# Mutations in a minibinder for a halobacterial ArsR regulator

The target was an ArsR family transcriptional regulator from Halobacteria.

Target sequence: MADIQDDVFDALSNEQRRQLLFTLVEYEESIDIDSPPDGFDGGQGAIVERYHVHLPKLADYGFIEWDPQTNVVEEGPRFETIRSVLRLLLENRETLPATLA

Starting binder: PTEYEIDLMFFDEALSVFERYLNDEITIEEAKKLIDEIFEKYKYSKSARMMKFIYGMVAGGFTGKNKKIDKKLAKSLLENFKFFKELVKEENQ

Folding the sequences together gives this model.
Amino acid sequence: MADIQDDVFDALSNEQRRQLLFTLVEYEESIDIDSPPDGFDGGQGAIVERYHVHLPKLADYGFIEWDPQTNVVEEGPRFETIRSVLRLLLENRETLPATLA
Amino acid sequence: PTEYEIDLMFFDEALSVFERYLNDEITIEEAKKLIDEIFEKYKYSKSARMMKFIYGMVAGGFTGKNKKIDKKLAKSLLENFKFFKELVKEENQ
């Protein structure tokens, strides 16, 4: 079983995973990932990675709940483990280059 | 010591640095040096690796633009380190 530290590190190490987690924290509601809010990369390659890599990783870590039949994404049972760090990052995001947001 | 005990040692040393800075016992330059030394001392700790990554993102180390760590940011970092220390303790039970 993977350590919480490794899971948090991996979740936060990719821009698409950070964007999805930030969106959940900011909206405090589920996301229809087929019609995501503004700010998600709409390129075909990014979409393929999202469905085949990022959603499965975050769901496996327990940070999200992803229903593959409806493509609804919501906070998972372990989301509270990273909520405070996501808020910390959002509060300090104005000093980051746009490519890191 | 066990991995768990090493993680707790890391957190306790790092928290002490932030507390000393917030209490004006050391300067920001001294605090930054101490925290970097602690990350190096505990570089094989998974907790230290995770917290170094978060610290770097918040303090701007990844952008090449070092964000000045003021008292507000130091307090936020303190609370974040405390939160993860408690999480590690809970996962050990």

All structures and binding outcomes here are computational predictions, and none has been measured.

## Helix 3 and the target's hydrophobic face

The first trial combined S47L, I54L, V58A and K67P. Binder Ser47 had hydrogen-bonded to target Gln5, Ile54 had touched Val85, Val58 had met Leu88 and Asn92, and Lys67 had reached Asn92 and Thr95. The set was expected to hurt greatly. No reliable complex emerged, so no single mutation could be blamed.

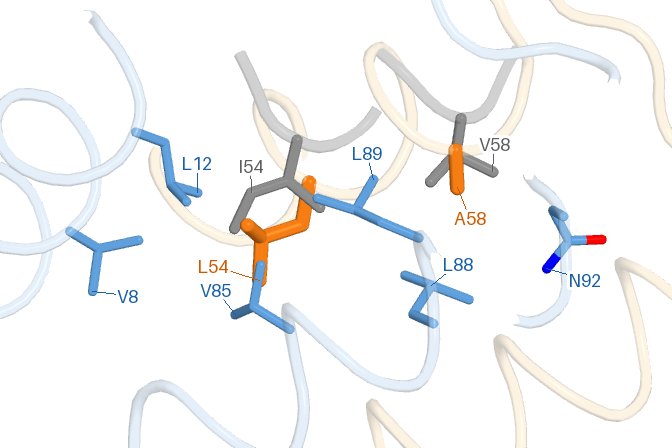
V58A and I54L near target Val85, Leu88 and Asn92, with old side chains gray, new ones orange and target residues blue. Each close-up shows one of several predicted models, with close polar atoms joined by dashes; the text follows the consensus of the predictions, so the two can differ.

Trial 2 introduced F53V, K67E and F83Y. Binder Phe53 had covered target Phe9, Leu12 and Ser13, Lys67 had hydrogen-bonded to Asn92, and Phe83 had rested on Thr81. These too were expected to hurt badly, leaving the binder's placement uncertain. A shorter side chain at 53 or the reversed charge at 67 may have contributed.

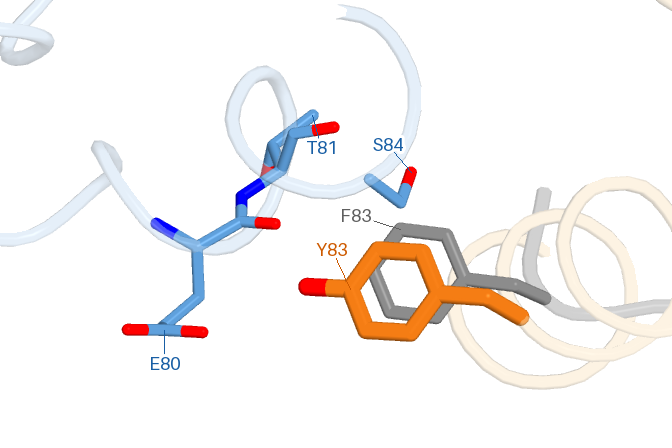
F83Y beside target Glu80, Thr81 and Ser84.

Trial 3 made only M50L, at a methionine lying against target Gln5 and Val8. It was expected to help greatly and became the running best. Binder Leu50 kept both contacts and added target Phe9, while binder Val88 reached Gln5. The branched, less flexible leucine probably filled this largely nonpolar site more snugly.

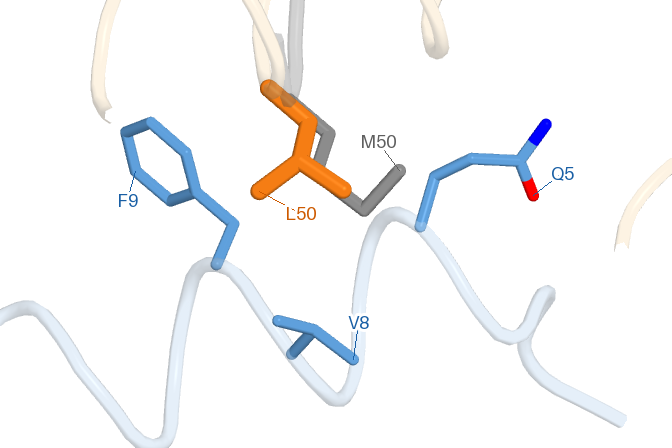
M50L among target Gln5, Val8 and Phe9.

T2N, F53L and V58A followed in trial 4. Binder Thr2 had no lasting contact, Phe53 lay against target Phe9, Leu12, Ser13 and Leu100, and Val58 against Leu88, Leu89 and Asn92. The trio was expected to help and was carried forward. Binder Leu53 retained only target Phe9, and Ala58 touched Leu88 while its backbone hydrogen-bonded to Thr95, although Lys67 lost its bond to Asn92. Smaller side chains may have let the helix settle closer, but their effects were not separated.

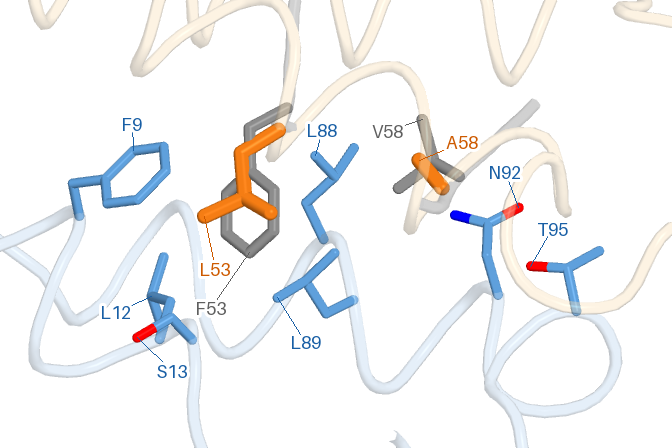
F53L and V58A facing target Phe9, Leu12, Leu88 and Thr95.

Trial 5 applied L53N to the leucine resting on target Phe9. This was expected to hurt severely. Asn53 still touched the ring, and hydrogen bonds appeared elsewhere, but binder Lys46 lost packing against target Asp3 and Gln5. Asparagine is close to leucine in size, so the likely cost was placing a polar amide against a nonpolar surface.

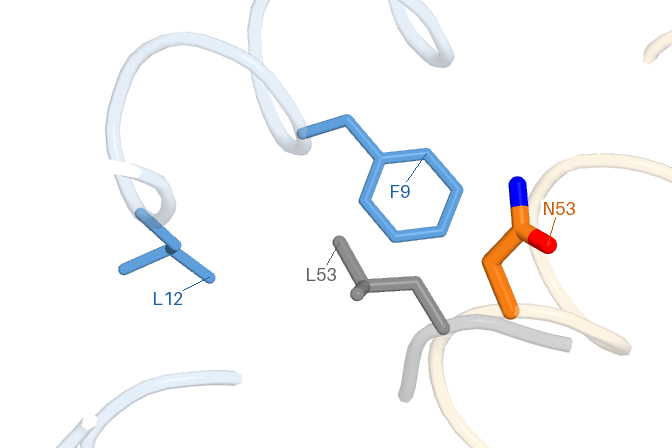
L53N beside target Phe9 and Leu12.

Trial 6 combined R49K, L53F, M57L and L73I. Binder Arg49 had formed a salt bridge with target Asp6 and, like Leu53, touched Phe9. Met57 had met Leu89 and Leu96, its backbone bonding to Thr95, while Leu73 had grazed Leu88 and Asn92. Against the running best, the set was expected to hurt considerably. Binder Phe53 added target Leu12, but Lys49 lacked the salt bridge and Leu57 lost Leu96 and the backbone bond, losses that may have outweighed the gain.

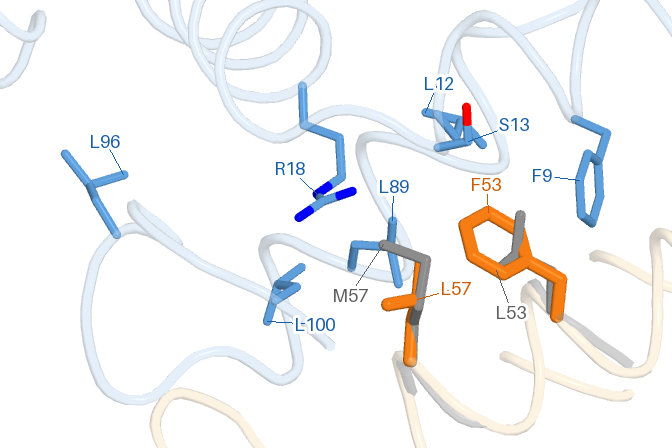
M57L and L53F near target Phe9, Leu12, Leu89 and Leu96.

## Where helices 3 and 4 meet the target

In trial 7 the mutations were L53Y, A58E, V88P and E91Q. Binder Leu53 had touched target Phe9, Ala58 had met Leu88 and Thr95, Val88 had brushed Gln5, and Glu91 had leaned on Ile4. They were expected to hurt greatly, and no dependable arrangement was found. A charge beside target Leu88 and a proline within helix 4 were both plausible liabilities.

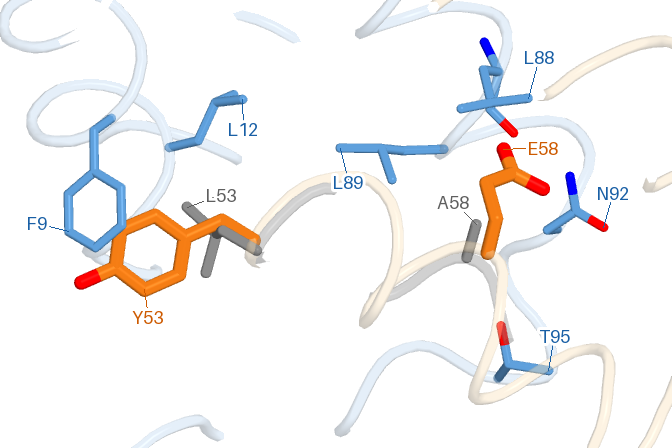
L53Y and A58E overlaid on the earlier pose near target Phe9, Leu88 and Thr95.

Trial 8 tried K46Y, F83V and V88T. Binder Lys46 had formed salt bridges with target Asp3 and Asp6, Phe83 had touched Thr81, and Val88 had skimmed Gln5. The combination was expected to hurt heavily. The complex was too uncertain to read, though tyrosine could not have replaced lysine's charge pairing.

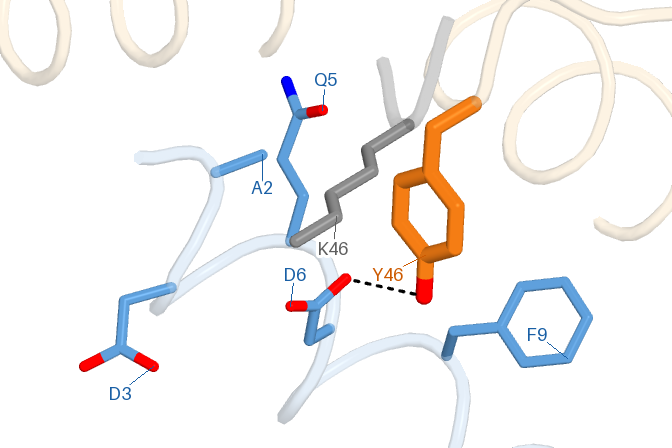
K46Y near target Asp3, Gln5 and Asp6.

Trial 9 brought I54V, M57Y, A58V and L87A. Binder Ile54 had contacted target Val85, Met57 had met Leu89 and Leu96, Ala58 had touched Leu88, and Leu87 had covered Thr81. Together they were expected to hurt markedly. Binder Tyr57 reached further, to target Pro97 and Leu100, but both backbone bonds to Thr95 vanished and Ala87 hardly reached Thr81. Extra bulk at 57 and 58 may have held the helix end away.

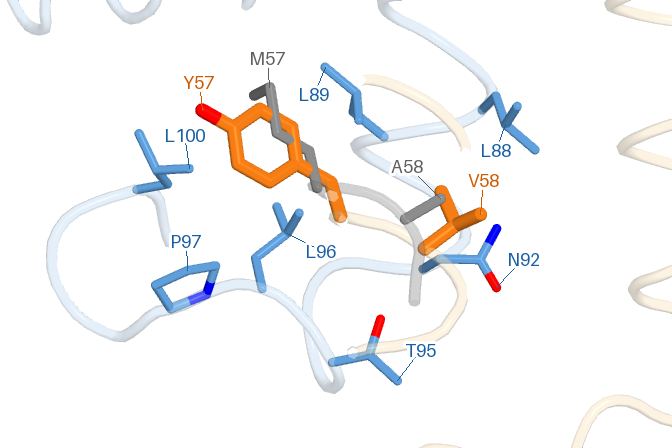
M57Y and A58V near target Leu88, Thr95, Leu96 and Pro97.

E91Y, alone in trial 10, replaced a glutamate lying on target Ile4. It was expected to make little difference and was not kept. Binder Tyr91 preserved that contact and hydrogen-bonded to target Arg78. A bond at this probably exposed edge may have gained little over one to water.

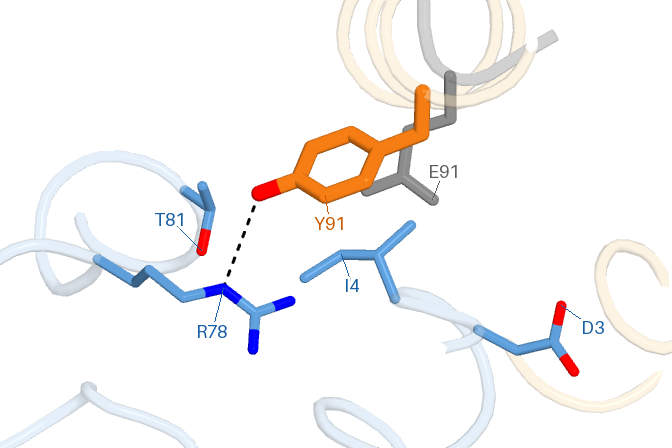
E91Y near target Ile4 and Arg78.

Trial 11 combined L50G, I54Q, L73D and E91D. Binder Leu50 had met target Gln5, Val8 and Phe9, Ile54 had touched Val85, Leu73 had grazed Leu88 and Asn92, and Glu91 had contacted Ile4. The set was expected to hurt greatly and gave no credible complex. Replacing three nonpolar side chains probably stripped away much of the hydrophobic packing.

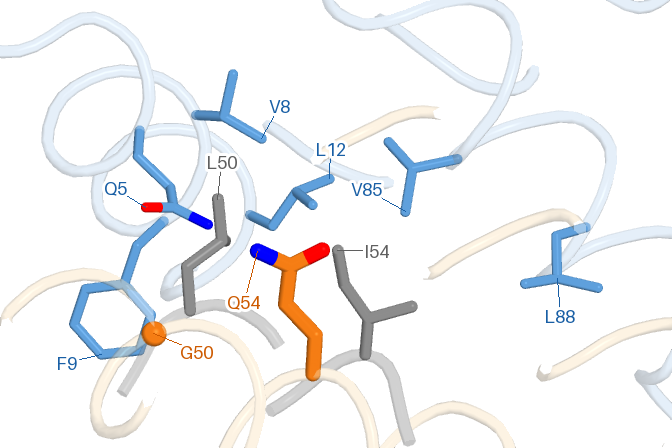
L50G and I54Q facing target Val8, Phe9 and Val85.

Trial 12 made I54A, F84W and E91D. Binder Ile54 and Phe84 had shared target Val85, Phe84 had also touched Val8, and Glu91 had met Ile4. Again the mutations were expected to hurt badly, with no settled binding position. Alanine may have left a gap that the larger tryptophan could not fill.

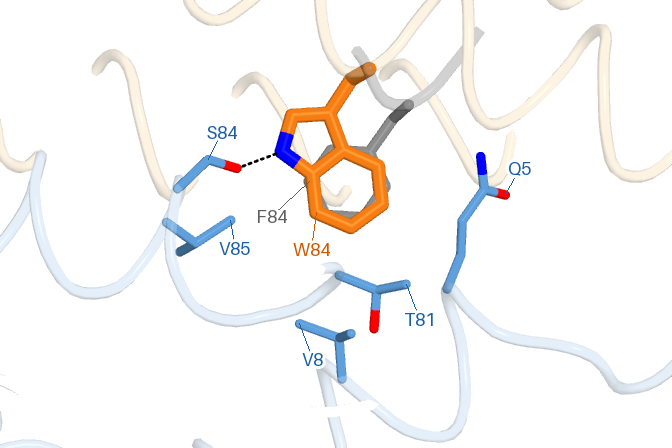
F84W near target Val8 and Val85.

## The end of helix 3 and the adjoining loop

A58L, G60L and L73V made up trial 13. Binder Ala58 had touched target Leu88 and bonded through its backbone to Thr95, Gly60 had brushed Thr95, and Leu73 had grazed Leu88 and Asn92. They were expected to hurt substantially. Binder Leu58 shifted to target Leu89 and Asn92, and Leu60 met Pro97, but neither 57 nor 58 kept its bond to Thr95. As in trial 9, crowding was a plausible cause.

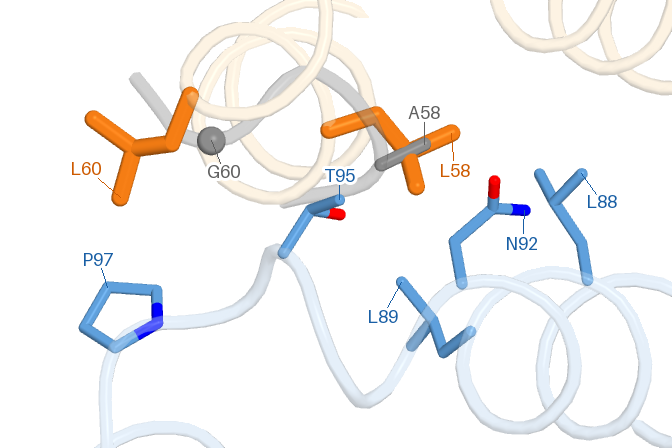
A58L and G60L near target Leu89, Asn92, Thr95 and Pro97.

Trial 14 tested F62R, at a loop residue only lightly touching target Pro97 and Leu100. It was expected to neither help nor hurt, and the running best stood. Binder Arg62 skimmed target Leu96 and Pro97, suggesting a peripheral position. Binder Met57 lost its backbone bond to Thr95, so that bond alone seemed dispensable.

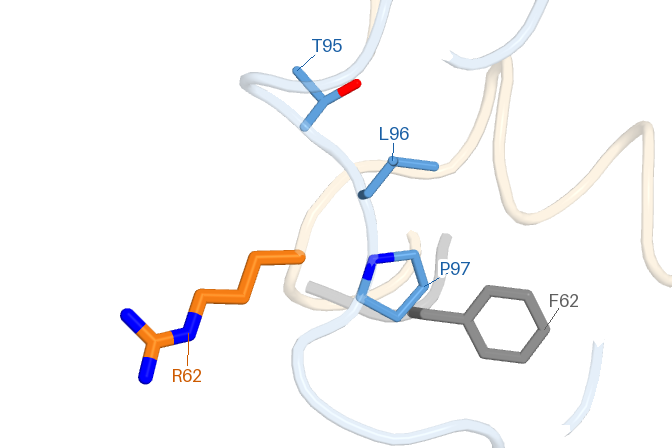
F62R near target Leu96 and Pro97, with the old binder overlaid on the new pose.

Trial 15 joined R49I, M57L and T63L. Binder Arg49 had paired with target Asp6 and touched Phe9, Met57 had met Leu89, Thr95 and Leu96, and Thr63 had no regular partner. The three were expected to hurt greatly. Binder Ile49 kept only target Phe9, Leu57 traded Thr95 and Leu96 for Arg18, and Leu63 just reached Glu94. This echoed trial 6, without showing whether 49 or 57 mattered more.

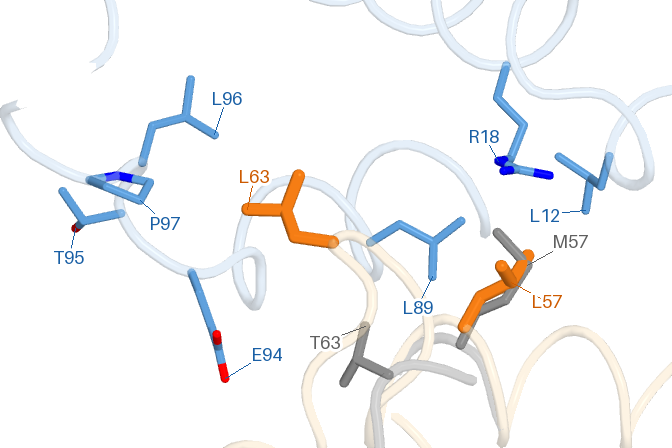
M57L and T63L near target Arg18, Leu89, Glu94 and Leu96.

## Around the target's first helix

Trial 16 introduced I6T, F11Y, L15I and S47A. Of the old binder residues, only Ser47 had a consistent contact, a hydrogen bond to target Gln5. The set was expected to help and became the running best. Binder Tyr11 now bonded to Gln5, which Ala47 merely brushed, while Lys67 and Asn80 bonded to target Asn92 and Ser84. The tyrosine hydroxyl may have been a better partner for Gln5, although it was never tested alone.

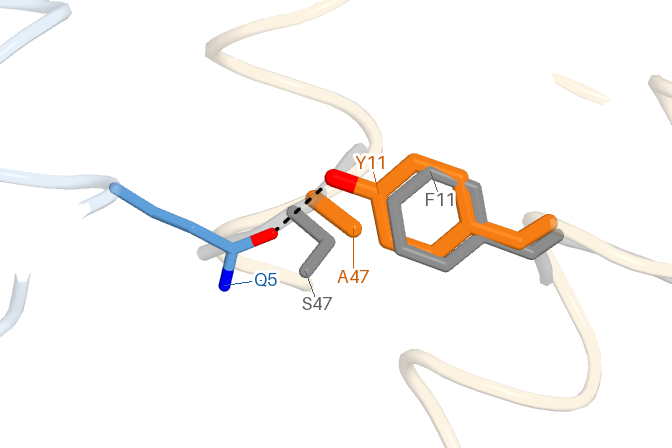
S47A and F11Y around target Gln5.

R49Y, in trial 17, replaced an arginine whose remaining steady contact was with target Phe9. It was expected to hurt. Binder Tyr49 still touched Phe9 and Ile54 gained target Leu12, but Lys46 lost Gln5. Removing a positive charge near this acidic stretch of the target may explain the setback.

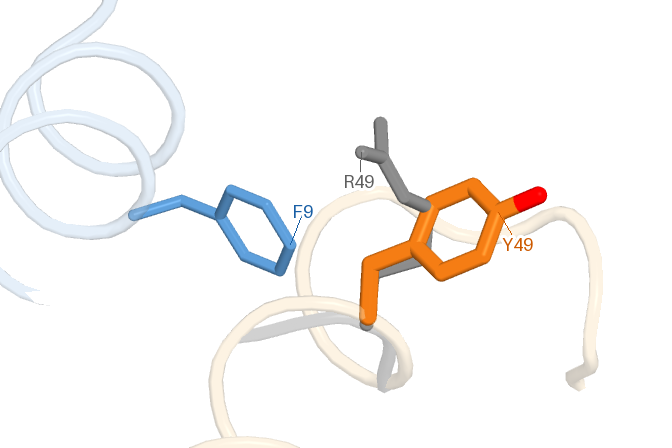
R49Y beside target Phe9.

Trial 18 combined K46F, L53K, N80Q and E91K. Binder Lys46 had paired with target Asp3 and Asp6, Leu53 had touched Phe9, Leu12 and Leu100, and Asn80 had bonded to Ser84 and the Val85 backbone. Glu91 had bonded to the Ile4 backbone, close to the like-charged Asp3. The mutations were expected to hurt severely, and no trustworthy complex formed. Lost salt bridges and a charge in the nonpolar patch probably outweighed any relief of repulsion.

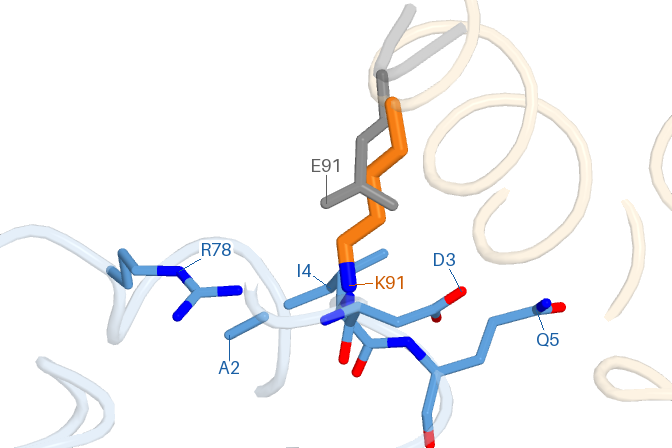
E91K overlaid on the earlier pose near target Asp3, Ile4 and Arg78.

Trial 19 made Y11S, L53N and E91H. Binder Tyr11 had bonded to target Gln5, Leu53 had covered Phe9, Leu12 and Leu100, and Glu91 had contacted Ile4. These were expected to hurt greatly, leaving the interface unresolved. Given trial 5, L53N alone might have accounted for this.

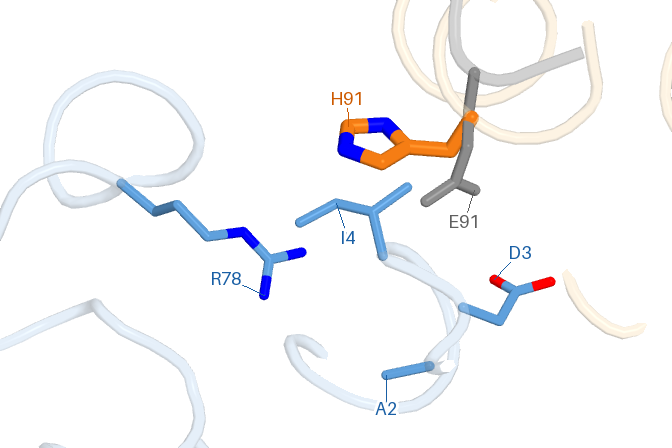
E91H overlaid on the earlier pose near target Asp3 and Ile4.

## The whole interface

The best design overall came from trial 16 and carried T2N, I6T, F11Y, L15I, S47A, M50L, F53L and V58A. Its modelled interface was confident, and it was predicted to bind far better than the starting binder.

Final binder: PNEYETDLMFYDEAISVFERYLNDEITIEEAKKLIDEIFEKYKYSKAARLMKLIYGMAAGGFTGKNKKIDKKLAKSLLENFKFFKELVKEENQ

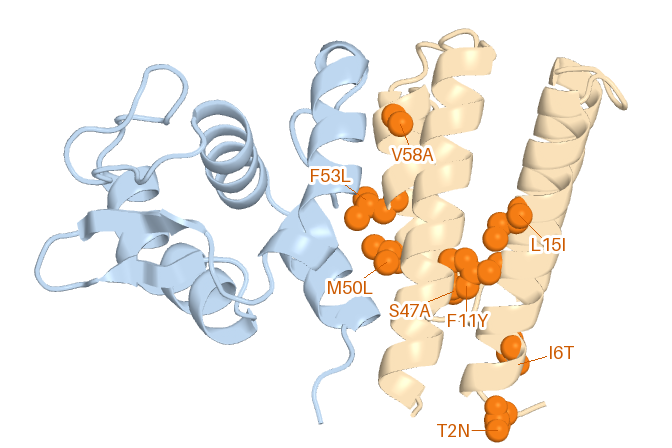
The final complex, with the target pale blue, the binder pale orange and side chains that differ from the start as orange spheres.

The predictions favored a nonpolar strip along binder helix 3: Leu50 and Leu53 against target Phe9, Ile54 on Val85, and Met57 reaching Leu89 and Leu96, followed by a small Ala58 beside Leu88. On helix 4, binder Phe83, Phe84 and Leu87 covered target Thr81, Val8 and Val85. Around this core they favored positive charge at binder 46 and 49, near target Asp3 and Asp6, and hydrogen-bonding side chains at 7 and 11 for Gln5, 67 for Asn92 and 80 for Ser84.

Single mutations supported leucine at binder 50, argued against asparagine at 53 and tyrosine at 49, and showed some freedom at 62 and 91. Less directly, the predictions argued against adding bulk at 58, removing the charge at 46, or making the nonpolar core smaller at 54 or more polar.